# Minibinder variants against an Exiguobacterium protein

The target is the pyridoxamine 5'-phosphate oxidase putative domain-containing protein from Exiguobacterium.

Target sequence: MANKVEHRLSEQQMKALTDLPLVFLITHDQSKSWPITHAISWVYAKDETTIRFAIEADSLLVKTLADHPVFTLIFFADQSTYSLTCTDVAAWETTARLPLKVALYEGQIKEVRDILFYGAAVSDRPRVYKTYDEAAAMQLDQQIQDILKG

Starting binder sequence: GKDLKEELRDFIEKKLNASEEEIEKLVDIADDAFEKEEDDEEIAEYVMEGMNELGVDKLIGYFVLQFLFPGLVPKKFGVDPKKKKIIRKKQ

Backbone model:
Amino acid sequence: MANKVEHRLSEQQMKALTDLPLVFLITHDQSKSWPITHAISWVYAKDETTIRFAIEADSLLVKTLADHPVFTLIFFADQSTYSLTCTDVAAWETTARLPLKVALYEGQIKEVRDILFYGAAVSDRPRVYKTYDEAAAMQLDQQIQDILKG
Amino acid sequence: GKDLKEELRDFIEKKLNASEEEIEKLVDIADDAFEKEEDDEEIAEYVMEGMNELGVDKLIGYFVLQFLFPGLVPKKFGVDPKKKKIIRKKQ
Repeated sequence: MANKVEHRLSEQQMKALTDLPLVFLITHDQSKSWPITHAISWVYAKDETTIRFAIEADSLLVKTLADHPVFTLIFFADQSTYSLTCTDVAAWETTARLPLKVALYEGQIKEVRDILFYGAAVSDRPRVYKTYDEAAAMQLDQQIQDILKG
Repeated sequence: GKDLKEELRDFIEKKLNASEEEIEKLVDIADDAFEKEEDDEEIAEYVMEGMNELGVDKLIGYFVLQFLFPGLVPKKFGVDPKKKKIIRKKQ
């Protein structure tokens, strides 16, 4: 159970990644001896082996991923916590117009693991809400989600 | 001020999708707002109205205002995360 490594997402794991959940992105900066972490929500499972996400174009992650195109993503599903690791991470471009400059990434899933202690379960998932105008936030989130799905 | 105008221009260029012409108009609107209004909320309203008249996406306006006045957008247009939820027990 705890040692089982999967190479693709389950249906429930894909569902958990559909509605812009809070997830944690972990990357490696070659100039540091520790991981670089970010919390993001613009994420989408394109299929069982493909993860897409968007970040601000001036994020430190842009350089980090250019230097080392691998990331680990931590997310909640099935009352548990999972990690997935993607390799062959590549930037891609959209013709869609957005008010923000974003960088778009796509990676191929190599591993998916249940990383929670087998004697525990997640009772509640953290929720994130936008603190600026709700309608504008929903519009931006929808635009990003549409781009990630294309 | 001059430093603020350059900082705003830099912010827009780095973070937002706006043409050079749009950037100059946005900077001019902000500069004009600071000359005409002293209250932060009135400045914000002036900026948002000016951007609407130019047909600029409202989201660009909100992010410009968030840069100019950190925390104003949540208080005036959104949800202020610093406000506590008060839980009252009935006695």

All structures and binding outcomes described here are computed predictions, with no experimental measurements behind them.

## Trial 1: K25E + V27I + D31E

The binder's K25, V27 and D31 lie in helix 2, and none keeps steady contact with the target. With all three changed, predicted binding is about the same, so the starting design remains the running best. The new side chains also stay clear of the target, which probably explains why even the charge reversal at position 25 is tolerated.

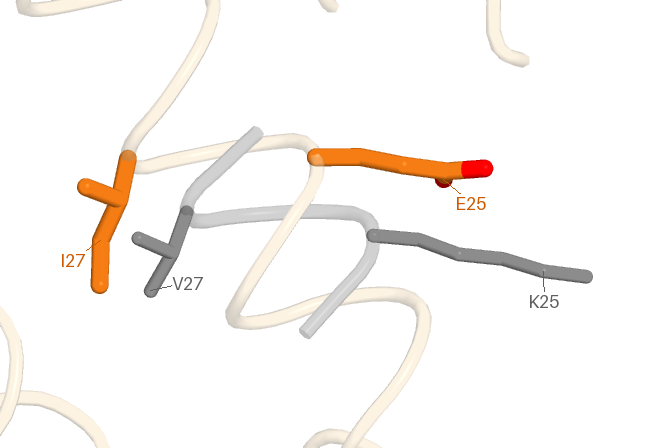
K25E and V27I, with no target residue near enough to draw; close-ups show old side chains in gray, new ones in orange and any target residues in blue. In every panel, a dashed line is a polar contact in that particular model; only those that persist from model to model count as bonds in the text.

## Trial 2: L16V

Binder L16, in the loop after helix 1, only grazes target P99, L100 and K101. Shortening it to valine makes no appreciable difference to predicted binding, and the change is not kept. V16 grazes the same residues, while binder D57 comes to rest against target P99. The extra length of leucine seems to contribute little here.

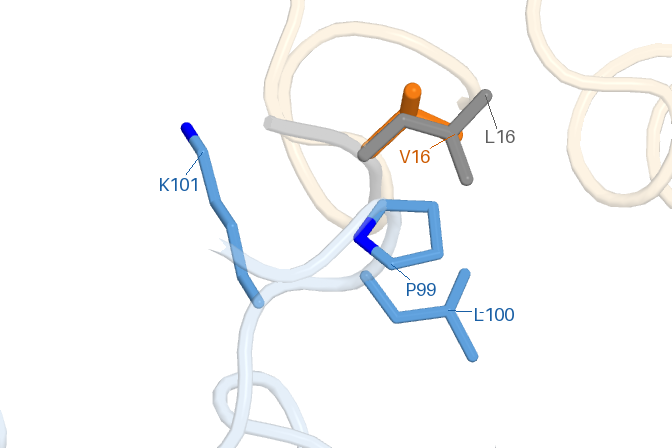
L16V beside target P99, L100 and K101.

## Trial 3: V79Q

In strand 1 of the binder, V79 forms a backbone-to-backbone hydrogen bond with target T131. The glutamine variant is predicted to bind about as well as the running best, which stays in place. Q79 retains that bond, lies against target Y129 and E134, and hydrogen-bonds to the backbone of K130 and Y132. These additions may only repay the cost of stripping water from a polar side chain.

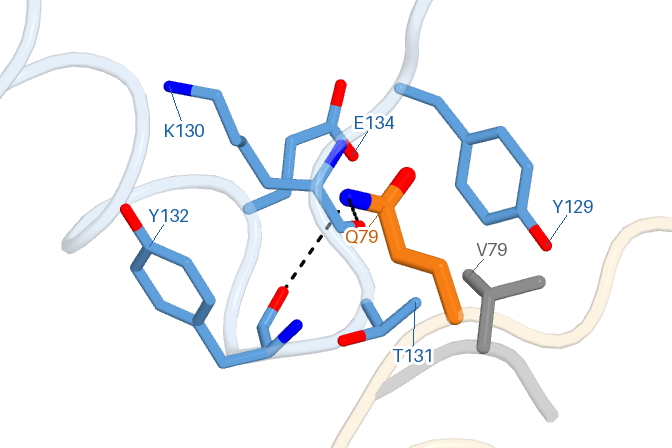
V79Q with target Y129, K130, T131, Y132 and E134.

## Trial 4: K36S

K36 sits in binder helix 2 without a lasting target contact. Serine leaves predicted binding essentially level and is not carried forward. S36 is likewise out of contact, although elsewhere binder K84 gains a salt bridge with target E134. That pairing brings no evident benefit, perhaps because water competes well for both charges.

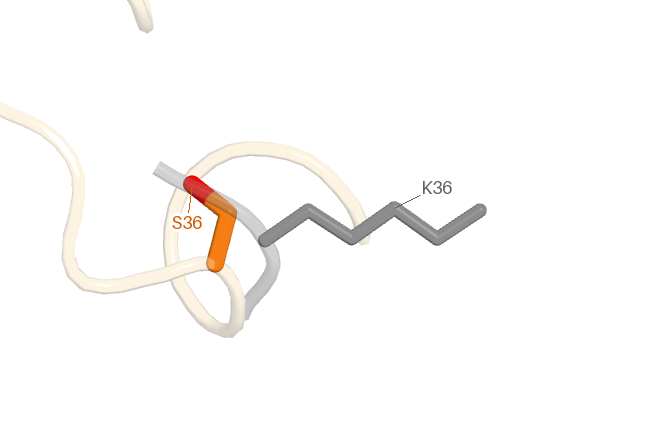
K36S, with the old binder laid onto the new pose and no target residue within drawing range.

## Trial 5: D57P

Binder D57, in the loop leading into helix 4, lightly brushes target P99. Proline yields neither a clear predicted gain nor a loss, and the running best is retained. The result is doubtful, however, because the variant cannot be placed reliably on the target. Proline removes a charge and restricts the backbone, but its effect on the contacts cannot be read.

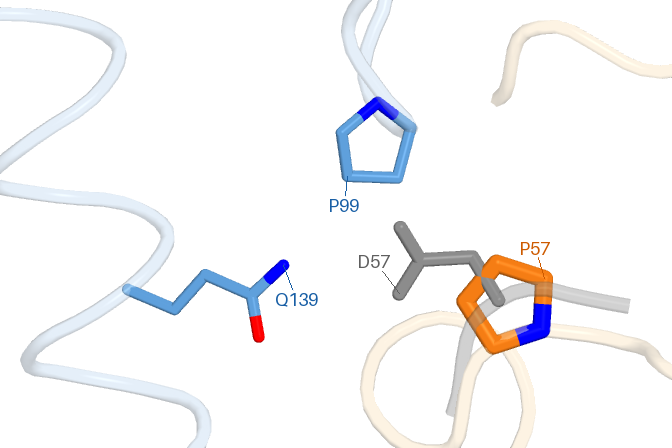
D57P near target P99 and Q139.

## Trial 6: Q66L

Q66, in binder helix 4, has no stable partner on the target. Replacing it with leucine is predicted to boost binding, and this variant becomes the running best. L66 rests against target Y132, which binder F63 also contacts in the starting design. A nonpolar side chain probably suits the tyrosine ring better than an amide does, extending the hydrophobic face of the helix.

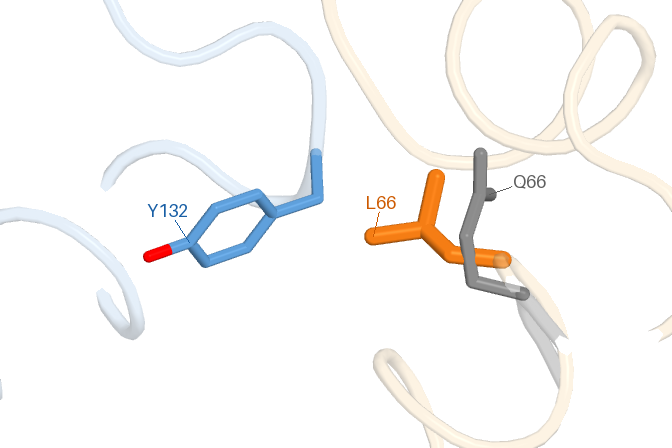
Q66L next to target Y132.

## Trial 7: N17M + V79M + I86L

Binder loop residue N17 hydrogen-bonds to the backbone of target L98 and L100, pairs backbones with P99 and touches K101. In the running best, binder V79 contacts target Y129 and bonds to T131, while I86, in strand 2, just reaches that same tyrosine. Together the changes give a predicted loss and are dropped.

M17 keeps the backbone pairing and lies along target residues 98 to 101, but the bonds to L98 and L100 disappear. M79 and L86 hold no steady contacts, and binder P81 leaves target T131. Methionine's inability to replace the asparagine amide is a plausible cause, though the trial does not isolate it.

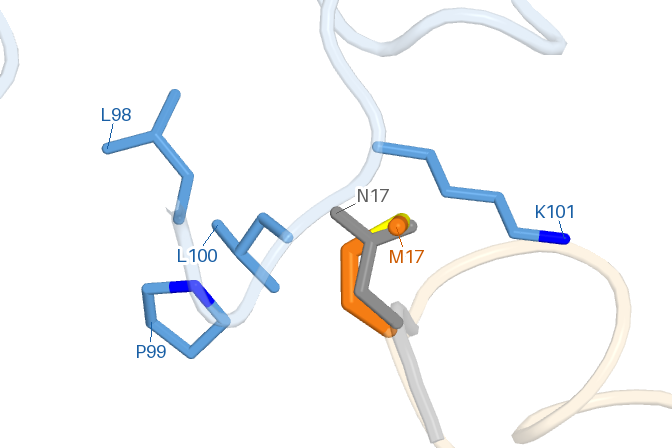
N17M alongside target L98, P99, L100 and K101.

## Trial 8: M48A

M48 belongs to binder helix 3 and does not engage the target. When it is cut back to alanine, the modelled interface deteriorates, so methionine stays. A48 makes no contact either, yet binder V73 parts from target Y132, and binder V79 and P81 lose their hold on target T131. The methionine may support the fold that positions these residues.

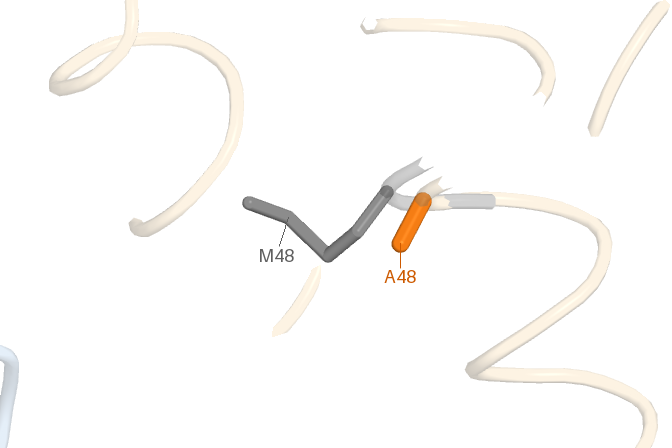
M48A, with no target residue close enough to appear.

## Trial 9: V47A

The neighbouring binder residue, V47 of helix 3, also lacks a steady target contact. Predicted binding holds about even with alanine, and the running best does not change. A47 remains off the interface, and the fold apparently tolerates a smaller side chain at this position.

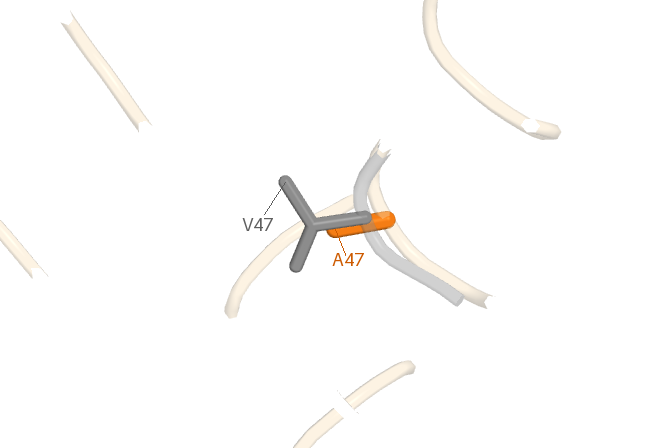
V47A, with the target too distant to be drawn.

## Trial 10: V79F

Binder V79, which lies against target Y129 and pairs backbones with T131, is changed to phenylalanine. The result is a large predicted gain, and V79F joins Q66L in the running best.

F79 occupies a different site, making a backbone hydrogen bond to target D133 and nestling against A136 and Q139. Binder L59 now reaches target Q139, and binder Y62 gains contact with target Y132 and a hydrogen bond to the D133 backbone. Meanwhile binder V73 leaves target Y132, and binder P74 and P81 leave target T131. The gain may owe as much to this reseating toward the target helix as to the ring itself.

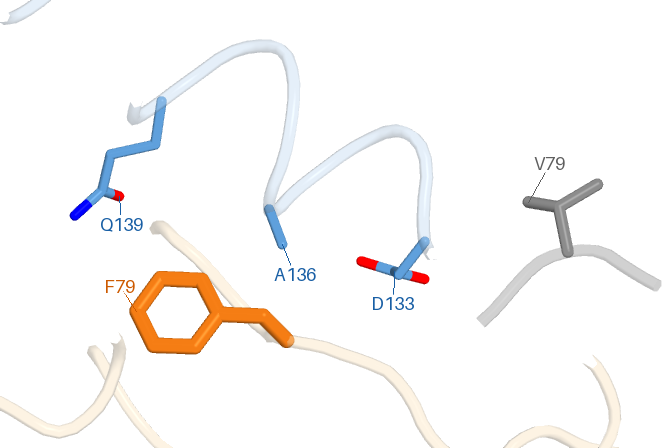
V79F with target D133, A136 and Q139, the old binder laid onto the new pose.

## Trial 11: P74Y + F79H + P81L

The binder's loop prolines P74 and P81 now touch target Y132 and A135, respectively, and between them F79 meets target D133, A136 and Q139. Changing all three is predicted to diminish binding sharply, and the variant is discarded. No dependable pose emerges. Losing the prolines may loosen the segment, and histidine is more polar than phenylalanine, but these effects cannot be separated.

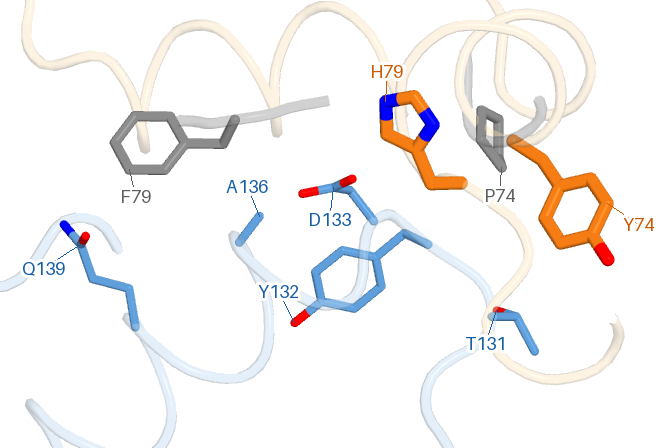
F79H and P74Y with target T131, Y132, D133, A136 and Q139, the variant laid onto the earlier design's pose.

## Trial 12: M51L

M51, in binder helix 3, makes no persistent contact with the target. The modelled interface is much the same with leucine, and the change is not adopted. L51 also stays away from the target, and one medium-sized hydrophobic residue presumably stands in adequately for another.

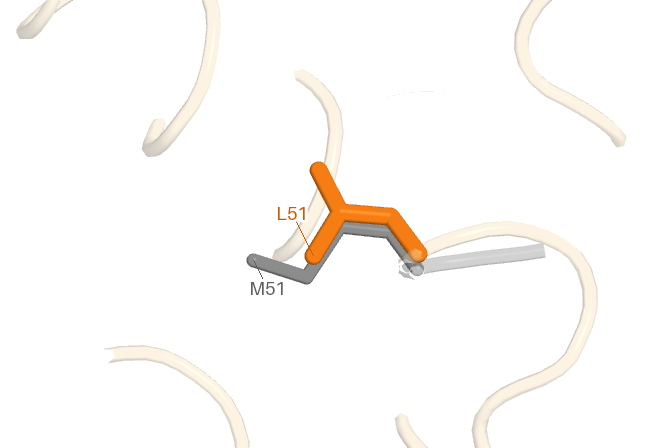
M51L, with no target residue near enough to show.

## Trial 13: K58F

Binder K58 lies at the start of helix 4 and has no regular target partner. The phenylalanine variant is predicted to bind worse, leaving the running best as it is. F58 finds no steady partner either, while binder F79 adds a contact with target A135. The contacts do not explain the loss.

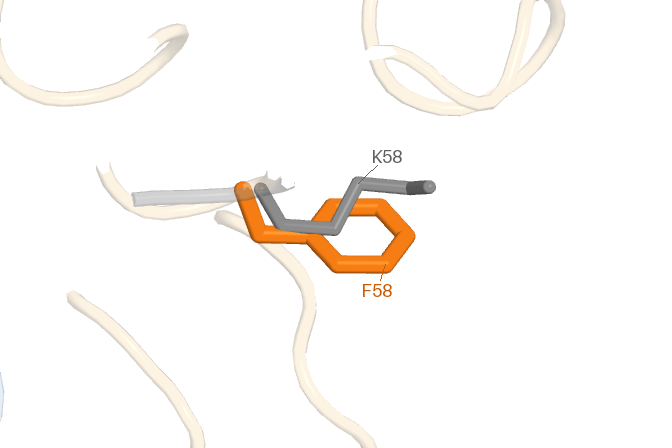
K58F, with no target residue in drawing range.

## Trial 14: L16I + A18D + L59I

In the binder loop after helix 1, L16 skims target P99, L100 and K101, while A18 has no steady contact. Binder L59, in helix 4, sits against target P99, A136 and Q139. A large predicted loss follows from the combination, which is rejected. The variant's placement is too uncertain to assign contacts. Isoleucine's branching near the backbone may fit poorly at position 59, or the loop changes may disturb the neighbouring N17.

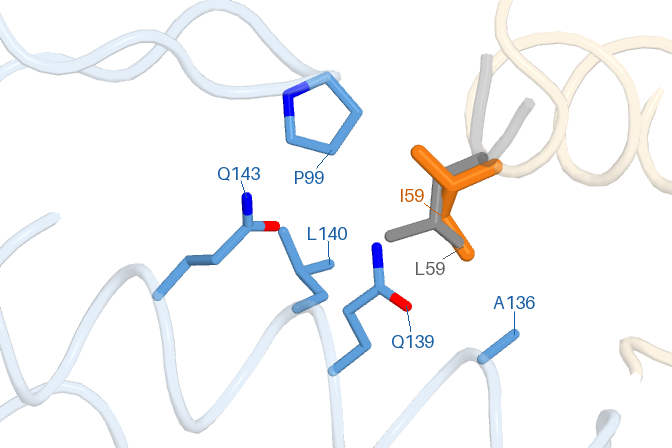
L59I among target P99, A136, Q139, L140 and Q143.

## Trial 15: K14Q + L16E + F79K

Binder K14, in helix 1, has marginal contact with target D58 and K101, as does binder L16 with target residues 99 to 101. Binder F79 engages target D133, A136 and Q139. This variant is predicted to bind far worse and is set aside. It has no trustworthy pose. Putting charges at two formerly hydrophobic positions may be costly, although no single change can be blamed.

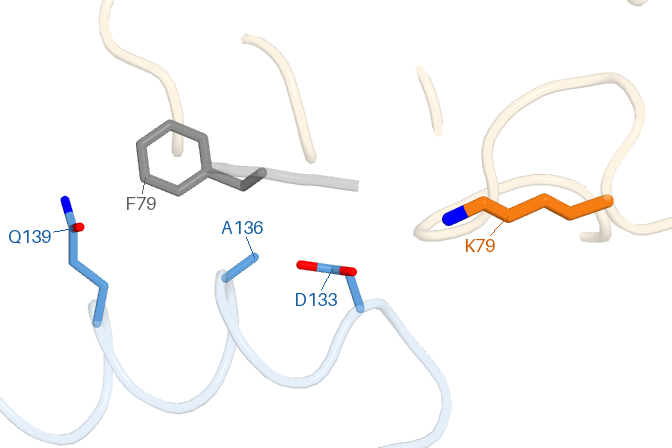
F79K with target D133, A136 and Q139, the variant laid onto the earlier design's pose.

## Trial 16: Y62E

From binder helix 4, Y62 presses against target Y132, D133 and A136 and hydrogen-bonds to the D133 backbone. With glutamate the modelled interface deteriorates severely, so tyrosine is retained.

E62 still touches and bonds to D133, but it loses Y132 and A136 and brings its negative charge close to the aspartate's. Binder P74 also loses target Y132, and binder F79 loses target A136 and Q139. Charge repulsion and the missing ring probably combine to unsettle this region.

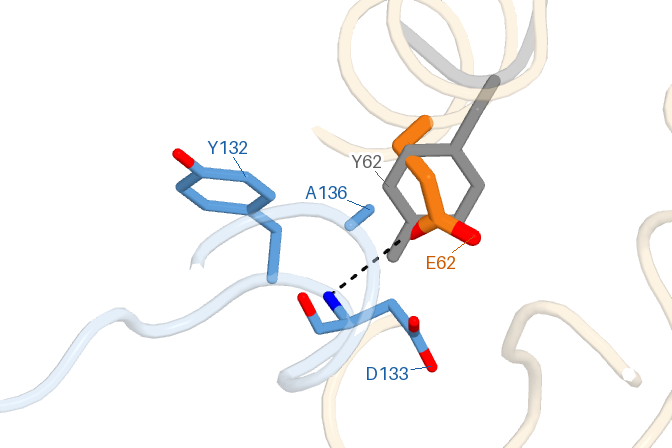
Y62E with target Y132, D133 and A136.

## Trial 17: I60Y

Binder I60, also in helix 4, leans on target P99. Tyrosine here is predicted to diminish binding greatly and is not kept. The complex cannot be modelled with confidence, so the new contacts are unknown. One possibility is that the long ring and its hydroxyl do not fit where a compact aliphatic side chain meets the target loop.

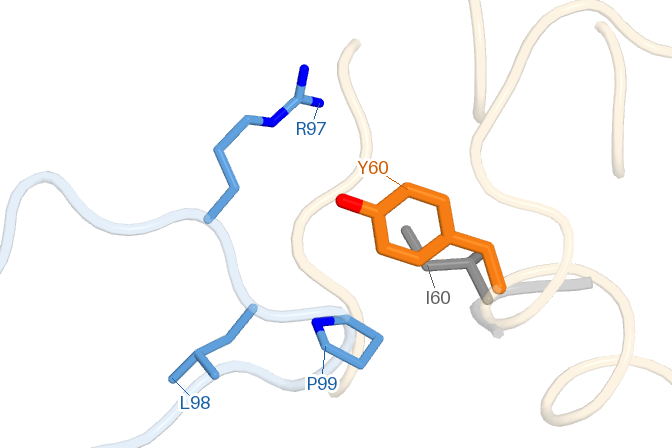
I60Y beside target R97, L98 and P99.

## Trial 18: V47A + K58F + F79V

Binder V47 in helix 3 and K58 in helix 4 have no steady target contacts, whereas F79 in strand 1 bonds to target D133 and touches A136 and Q139. With the three changes the modelled interface improves, and the variant becomes the running best.

A47 stays off the interface, and F58 only brushes target Q139. V79 keeps the backbone bond to D133 and lies against A135 and A136, so this seating does not require an aromatic ring. Separately, V47A is neutral, K58F is unfavorable and valine trails phenylalanine at position 79. The predicted gain therefore seems to depend on the combination, and the contacts do not show why.

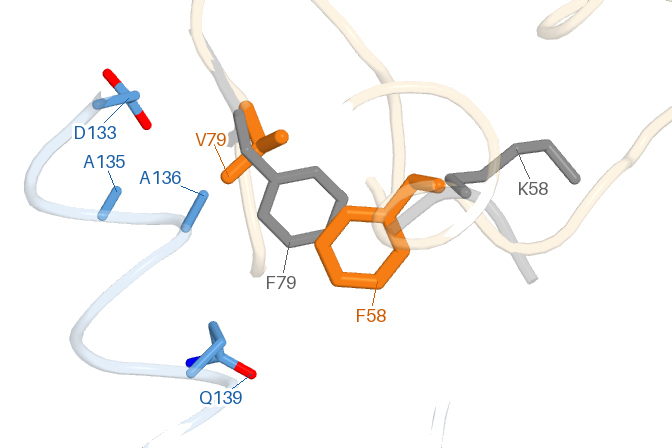
F79V and K58F with target D133, A135, A136 and Q139.

## Overall best design: V47A + K58F + Q66L

The design from trial 18 ranks highest. With position 79 back to valine, it differs from the start by V47A + K58F + Q66L. It is predicted to bind far better than the start, and its interface is modelled with confidence.

Final binder sequence: GKDLKEELRDFIEKKLNASEEEIEKLVDIADDAFEKEEDDEEIAEYAMEGMNELGVDFLIGYFVLLFLFPGLVPKKFGVDPKKKKIIRKKQ

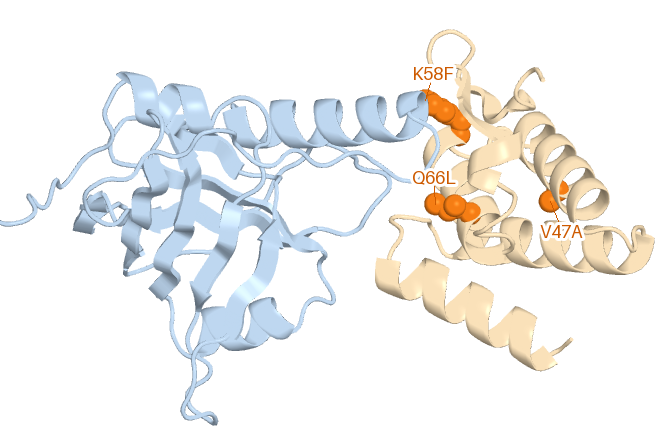
The whole final complex, with the target pale blue, the binder pale orange and side chains that differ from the start as orange spheres.

## What the predictions favor

The predictions favor a largely hydrophobic face on binder helix 4. Aliphatic L59 and I60 meet target P99, aromatic F63 contacts target L100, Y132 and L140, and leucine outperforms glutamine at position 66, beside target Y132. Binder Y62 supplies both a ring against target Y132 and A136 and a hydrogen bond to the D133 backbone.

Polar contacts flank this face. Binder K15 offers a positive charge to target E56 and D58, the backbones of binder E13 and K15 bond to target K101, and the amide of binder N17 bonds to the target backbone at L98 and L100. Binder K89 forms a salt bridge with target D133.

At binder position 79, the best models seat a nonpolar residue, phenylalanine or valine depending on context, against target A136, with P74 and P81 on either side. They also retain binder M48, which may support the interface indirectly.

The predictions disfavor an acidic residue at binder position 62, tyrosine at 60, alanine at 48 and K58F on its own. Replacing N17, L59 or the flanking prolines, or placing a charge at 16, 18 or 79, also looks risky, though that evidence comes only from combined changes.